Q: The DUF2508 domain-containing protein from Kurthia presents an exposed strand edge beside a helix bearing both greasy and charged side chains. How can a minibinder satisfy backbone hydrogen bonds, cover nonpolar surface and match charges at once?

The target: MLEKFKVEDAQKAQWLYDSAEDTLAEIQTFLKAGHYAAAEIATEELHDNINQIRMLSKAKKDHDRLVRLAKSLKDKNIQAEVISCTSTHSI

The starting binder: SKSEAKKEFQKLLDELKKTFEELPEIGEKLGKEYETVYYPGLEEAIESGEVDPEELIEDVKDYLEIAKDIKEFLESQ

Structure prediction before any mutation:
Amino acid sequence: MLEKFKVEDAQKAQWLYDSAEDTLAEIQTFLKAGHYAAAEIATEELHDNINQIRMLSKAKKDHDRLVRLAKSLKDKNIQAEVISCTSTHSI
Amino acid sequence: SKSEAKKEFQKLLDELKKTFEELPEIGEKLGKEYETVYYPGLEEAIESGEVDPEELIEDVKDYLEIAKDIKEFLESQ
Repeated sequence: MLEKFKVEDAQKAQWLYDSAEDTLAEIQTFLKAGHYAAAEIATEELHDNINQIRMLSKAKKDHDRLVRLAKSLKDKNIQAEVISCTSTHSI
Repeated sequence: SKSEAKKEFQKLLDELKKTFEELPEIGEKLGKEYETVYYPGLEEAIESGEVDPEELIEDVKDYLEIAKDIKEFLESQ
């Protein structure tokens, strides 16, 4: 997937993008049909979808900054690695 | 001054540790993962004189900004 996302996120980002396009089309269809409550719900779905895309994009930007930081430390002979953390990660 | 840089570095590092101590709980609650840098032995290397903390001040400031951005973002989700 695009240079805007981490490699492991590329497929999810593509799915989110395609889903956003579909949701946008649904909103237009609902508005033309006078289905305003359905349109409102679809707008909330679009917002959540775009927010997830923004999350993945931010994760890529943060990853790149951490990689540069780790490299800067390694260049100064400091052991440094970028790691992923969950609730069970304690390194 | 190396003494002043050591003090500033330790202050920034302490704030960074505090910020990152909050992330595992937030991530578990939200089902989110986050990334960080693992730097074992850095404090020892500074104390031994192998590493000049003045050269690291900007790196740690960048790191702290990243950590705060990650925390803020996770909290907003």

A: The binder pairs its strand with the target's and lays its third helix against the target helix. All structures and binding changes here are computed predictions, unconfirmed by measurement.

Q: What do Tyr34→Phe and Val37→Ala do in the binder's strand?

A: Predicted affinity falls sharply, and no reliable pose emerges. Tyr34 originally pairs with target Cys85, while Val37 nestles against target Leu66, Leu69 and Ala80. Alanine may underfill that space, though the lost tyrosine hydroxyl could also matter.

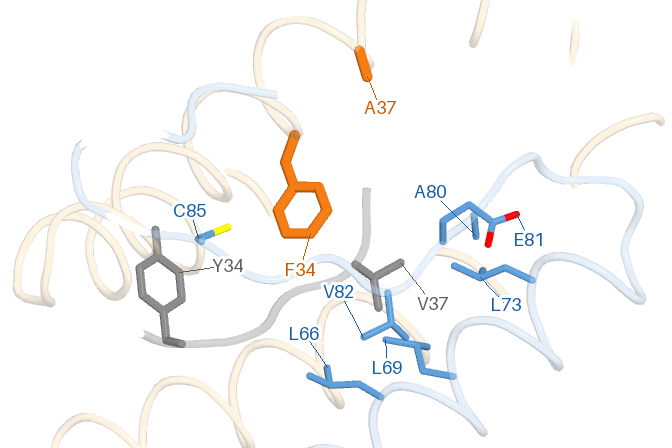
Val37→Ala and Tyr34→Phe are overlaid on the earlier pose near target Leu66, Leu69 and Cys85, with old side chains gray, new ones orange and target residues blue. In every panel, a dashed line is a polar contact in that particular model; the text goes by what most predictions agree on, which may be fewer bonds.

Q: And Glu28→Pro with Asp62→Asn, in the first and third helices?

A: This mutant is far inferior by the score, with no dependable placement. Binder Glu28 rests on target Ser87, and binder Asp62 only grazes target Arg65. Proline, lacking an amide hydrogen, may disrupt the first helix.

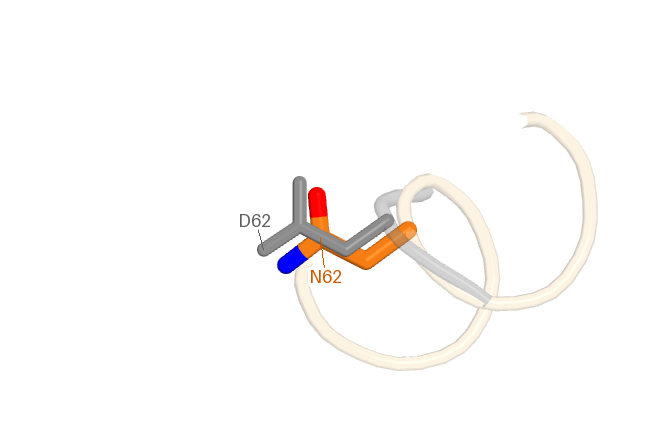
Asp62→Asn is overlaid on the earlier pose, with no target residue close enough to draw.

Q: What about Glu33→Val, Leu42→Ile and Glu65→Asp?

A: Predicted affinity is much lower, and the binding mode is uncertain. The original residues meet target Thr86, Ile78 and Arg65, respectively, the last through a salt bridge. Branching or shortening could disturb any of these.

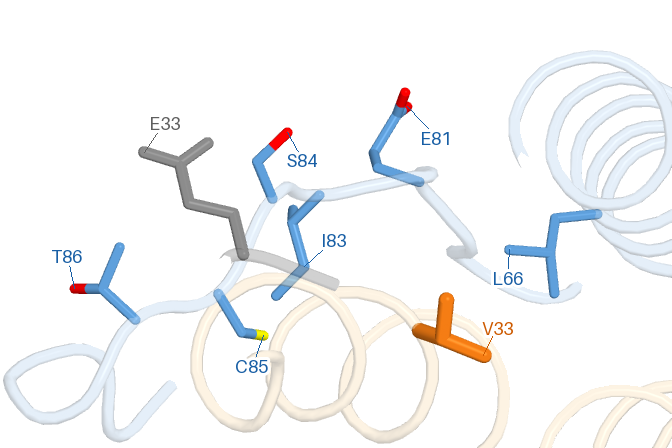
Glu33→Val is overlaid on the earlier pose near target Ser84, Cys85 and Thr86.

Q: Suppose the changes are Val37→Thr and Glu65→Lys?

A: Predicted affinity falls steeply, without a trustworthy pose. Threonine would bring a hydroxyl against target Leu66 and Leu69, and lysine would face target Arg65 with a like charge. Either could be costly.

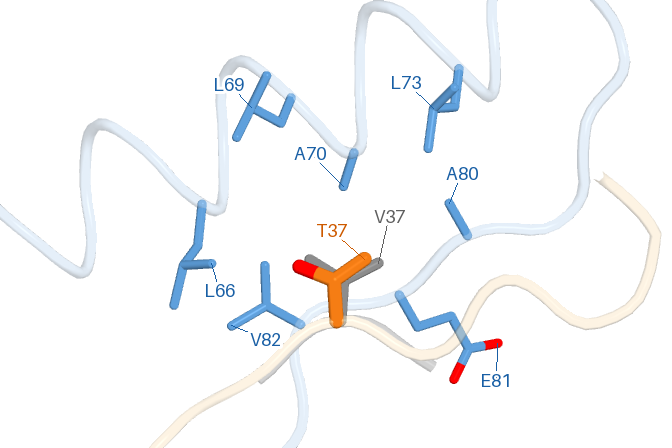
Val37→Thr is shown with target Leu66, Leu69 and Ala80.

Q: How do Pro24→Glu, in the first helix, and Glu33→Asp, in the following loop, fare?

A: Predicted affinity rises, making this the current lead. Binder residue 24 stays peripheral, and Asp33 keeps the contact with target Thr86. Binder Glu35, Thr36 and Asp59 gain packing on target Ile83, Cys85 and Leu73, respectively, although Glu65 loses its salt bridge. The shorter acid may seat the strand better, or removing proline may steady the helix.

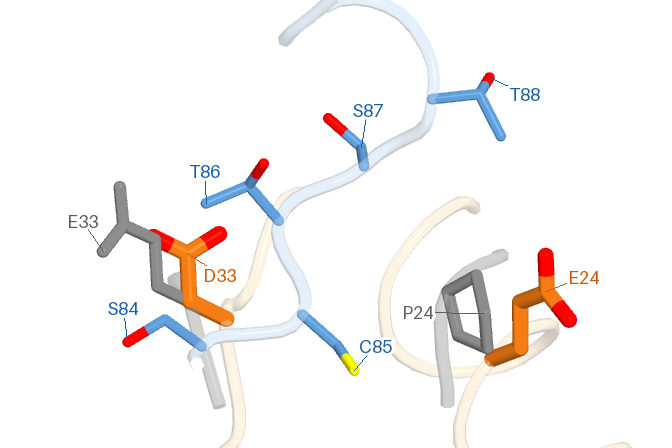
Glu33→Asp and Pro24→Glu are shown with target Thr86, Ser87 and Thr88.

Q: What follows from Tyr39→Asn and Phe73→Lys?

A: The mutant is inferior by the score. Asn39 gains contact with target Ala80, but Lys73, in the third helix, abandons the ring's packing on target Met55 and Lys58. Losing that nonpolar cover plausibly outweighs the gain.

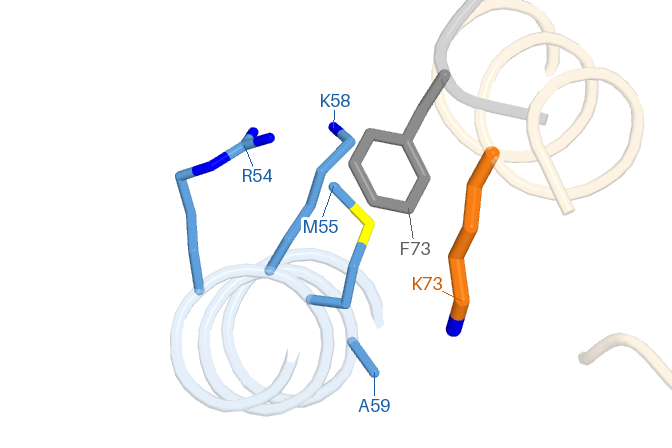
Phe73→Lys is shown with target Met55, Lys58 and Ala59.

Q: And Asp33→Glu with Leu56→Met?

A: Predicted affinity is far lower. Glu33 still meets target Thr86, and Met56 keeps target Ile78 while adding Leu73. Yet the strand contacts that arrived with Asp33 disappear, hinting that the shorter acid matters, although methionine may share the blame.

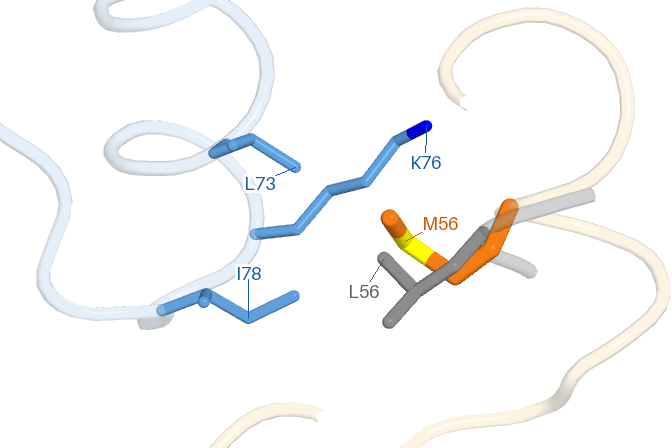
Leu56→Met is shown with target Leu73, Lys76 and Ile78.

Q: What happens with Tyr39→Leu and Pro40→Ser, where the strand ends?

A: Predicted affinity is higher, and this becomes the current lead. Tyr39 only brushes target Gln79, whereas Leu39 sits against target Ala80. Ser40 replaces proline's packing on Gln79 with a backbone hydrogen bond. Serine has the amide hydrogen that proline lacks, so extended strand pairing is a plausible contributor.

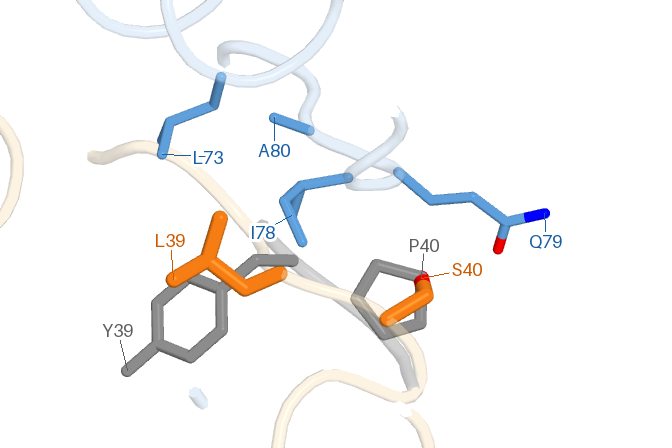
Tyr39→Leu and Pro40→Ser are shown with target Ile78, Gln79 and Ala80.

Q: How about Phe20→Leu, Lys32→Ile and Glu65→Asp?

A: This mutant is superior by the score and takes over as the current lead. In the loop, Lys32 hardly reaches target Cys85, but Ile32 leans on target Met55, a nonpolar pairing that may explain the gain. Leu20 gives up contact with target Ile91, and Asp65, like the glutamate before it, just skims target Arg65.

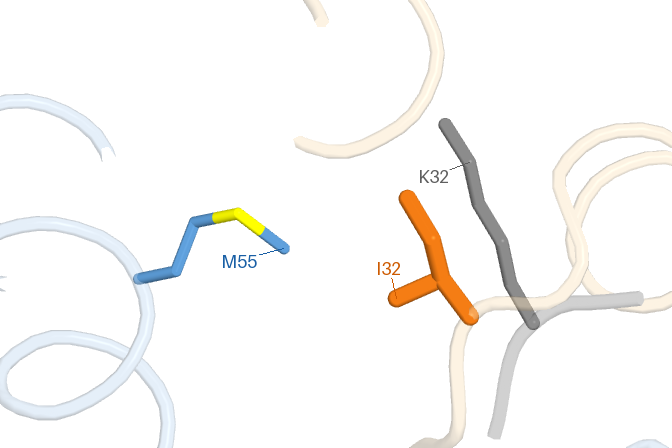
Lys32→Ile is shown with target Met55.

Q: What if Tyr38→Phe and Phe73→Tyr remove one hydroxyl and add another?

A: Predicted affinity falls a long way. Phe38 preserves backbone pairing with target Glu81 and packing on target Ile83. Tyr73 keeps target Met55 but stops packing on Lys58, and binder Ile32 loses Met55. The added hydroxyl may crowd this patch, though the contacts hardly explain so large a drop.

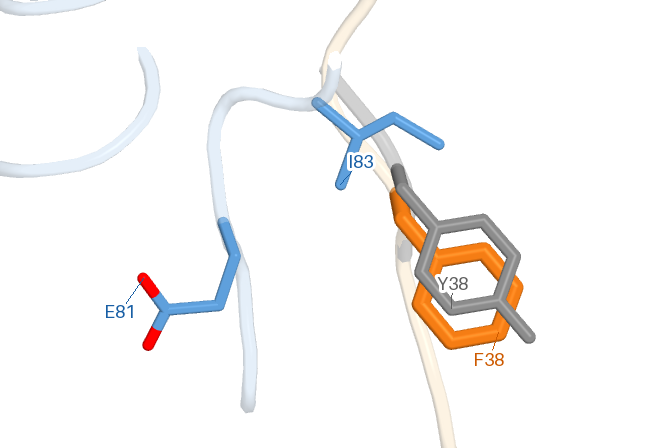
Tyr38→Phe is shown with target Glu81 and Ile83.

Q: And Asp33→Val, Leu42→Lys and Leu56→Lys?

A: The result is far inferior by the score, with no credible pose. Both leucines cover target Ile78 in the current lead, so lysines would put charge on a greasy spot near target Lys76. Valine also cannot reproduce Asp33's side-chain hydrogen bond to the backbone of target Ser87.

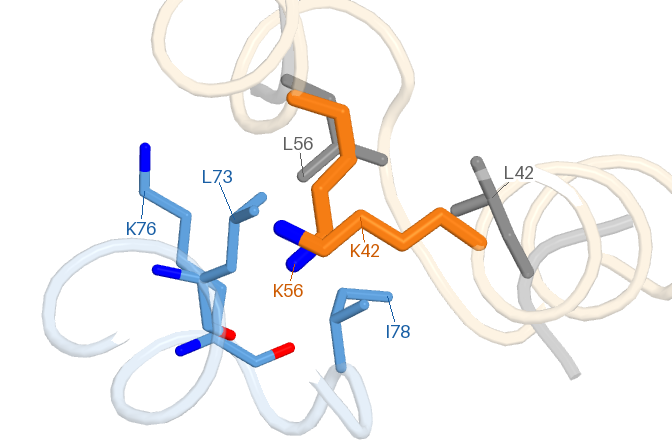
Leu56→Lys and Leu42→Lys are overlaid on the earlier pose near target Leu73, Lys76 and Ile78.

Q: What do Tyr34→Arg and Asp62→Glu give?

A: Predicted affinity is about level, so the current lead stays. Arg34 retains backbone pairing with target Cys85 but loses the packing there. Binder Glu62 and Asp65 both form salt bridges with target Arg65, perhaps offsetting the lost packing.

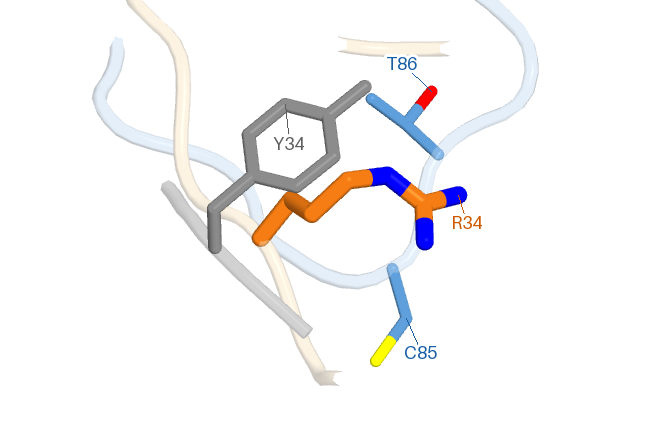
Tyr34→Arg is shown with target Cys85 and Thr86.

Q: What of Asp33→Ala, Glu35→Arg and Leu39→Phe?

A: Predicted affinity is much lower. Binder Glu35 forms a salt bridge with target Lys6 and a hydrogen bond with target His63. Arg35 loses both and places its positive charge beside Lys6, though it pairs with target Glu8. Ala33 loses its hold on target Thr86 and Ser87. Phe39's broader packing apparently cannot compensate.

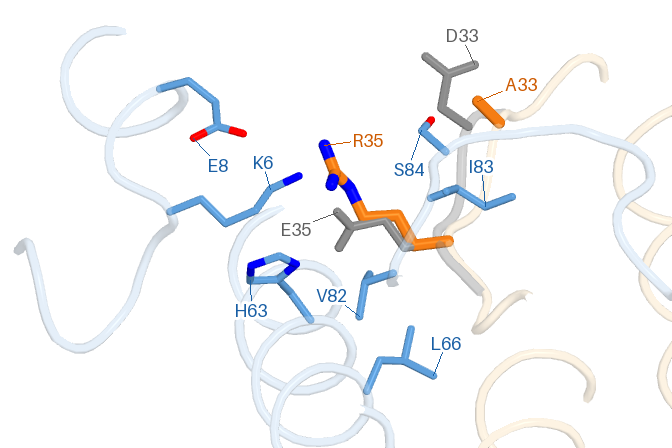
Glu35→Arg and Asp33→Ala are shown with target Lys6, Glu8, His63 and Ser84.

Q: And Thr36→Ser, Ile70→Val and Phe73→Gln?

A: Predicted affinity falls. Ser36 keeps its backbone bond to target Ile83 but leaves target Cys85, Val70 still meets target Asp62, and Gln73 scarcely reaches target Met55 and Lys58. Each change removes nonpolar surface, probably loosening the fit.

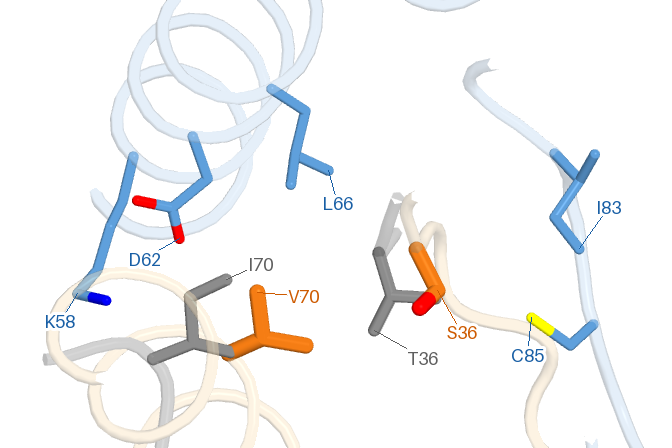
Thr36→Ser and Ile70→Val are shown with target Asp62, Ile83 and Cys85.

Q: How do Glu35→Ala and Leu56→Tyr compare with the current lead?

A: They are inferior by the score. Tyr56 adds packing on target Leu73 and a hydrogen bond to the backbone of target Lys76. Ala35, however, forfeits the links to target Lys6 and His63, which seems the likelier cost.

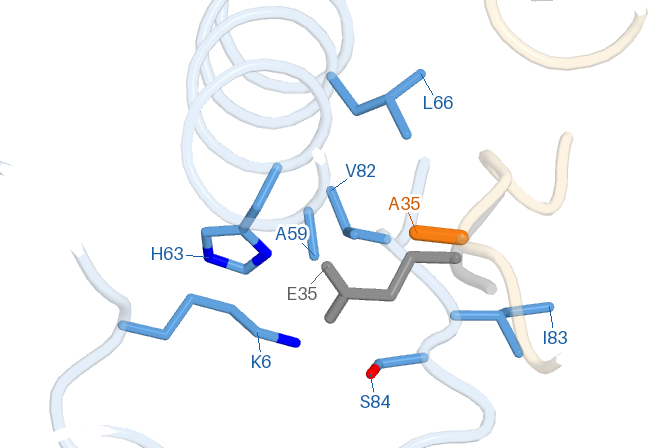
Glu35→Ala is shown with target Lys6, His63 and Val82.

Q: What about Tyr34→Met, Asp69→Ala and Gln77→Ser?

A: Predicted affinity is lower. Met34 keeps only its backbone pairing with target Cys85. Ala69 escapes the like charge of target Asp62 but sacrifices salt bridges to target Lys58 and Arg65. At the binder's end, Ser77 lacks glutamine's reach to target Asn51 and Met55. Any of these losses could contribute.

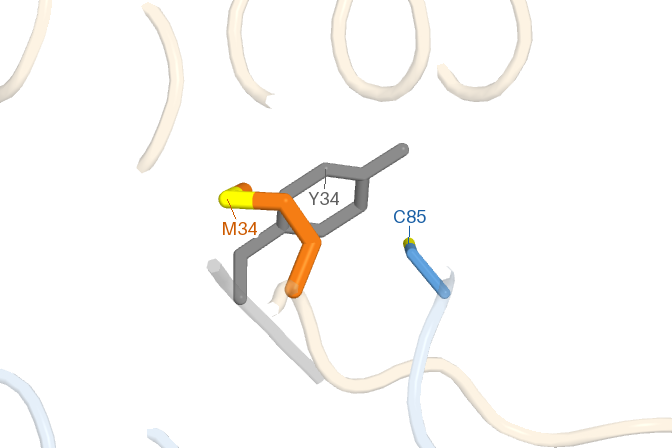
Tyr34→Met is shown with target Cys85.

Q: And Asp33→Arg, Glu35→Val and Leu39→Ile?

A: Predicted affinity falls. Arg33 loses the hydrogen bond to target Ser87, and Ile39 shifts from target Ala80 to Leu73. Val35 lies against target His63 and Leu66 but cannot pair with Lys6, suggesting that packing is no substitute for the acid.

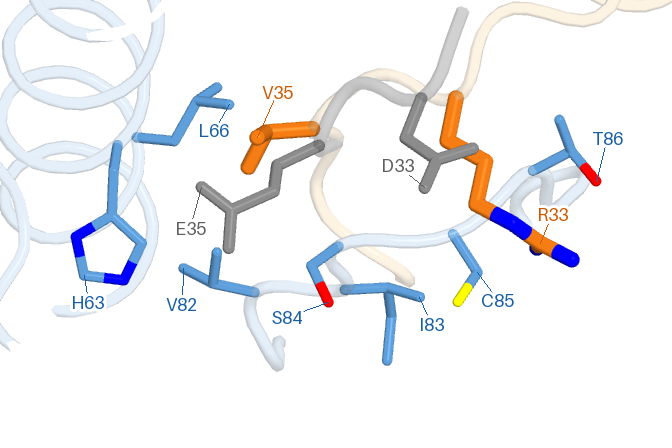
Glu35→Val and Asp33→Arg are shown with target His63, Leu66 and Thr86.

Q: Which design is best overall?

A: The current lead, carrying Phe20→Leu, Pro24→Glu, Lys32→Ile, Glu33→Asp, Tyr39→Leu, Pro40→Ser and Glu65→Asp. Its predicted affinity is far higher than the starting binder's, and its interface is confidently modelled.

Its sequence: SKSEAKKEFQKLLDELKKTLEELEEIGEKLGIDYETVYLSGLEEAIESGEVDPEELIEDVKDYLDIAKDIKEFLESQ

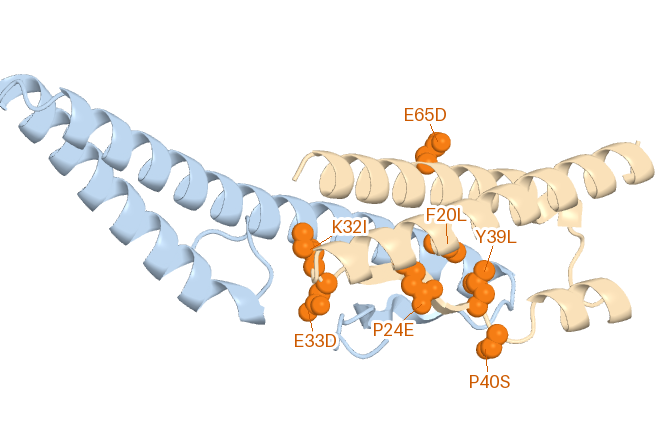
The whole final complex shows the target in pale blue and the binder in pale orange, with side chains that differ from the start as orange spheres.

Q: What does this target want from a binder?

A: Because the changes come in groups, individual preferences are inferences. The predictions favor backbone pairing from binder positions 34, 36, 38 and 40 to target Cys85, Ile83, Glu81 and Gln79, with serine rather than proline at 40.

They favor nonpolar cover: binder Val37 on target Leu66 and Leu69, Leu39 on Ala80, Leu42 and Leu56 on Ile78, and Ile32 and Phe73 on Met55. They also favor well-placed acids: binder Asp33 at the backbone of target Ser87, Glu35 at Lys6 and His63, Asp59 at Lys76, and Asp69 at Lys58 and Arg65.

They argue against shrinking those nonpolar side chains or making them polar, giving up the acids, putting proline at binder position 28, and bringing positive charge near target Lys6, Arg65 or Lys76.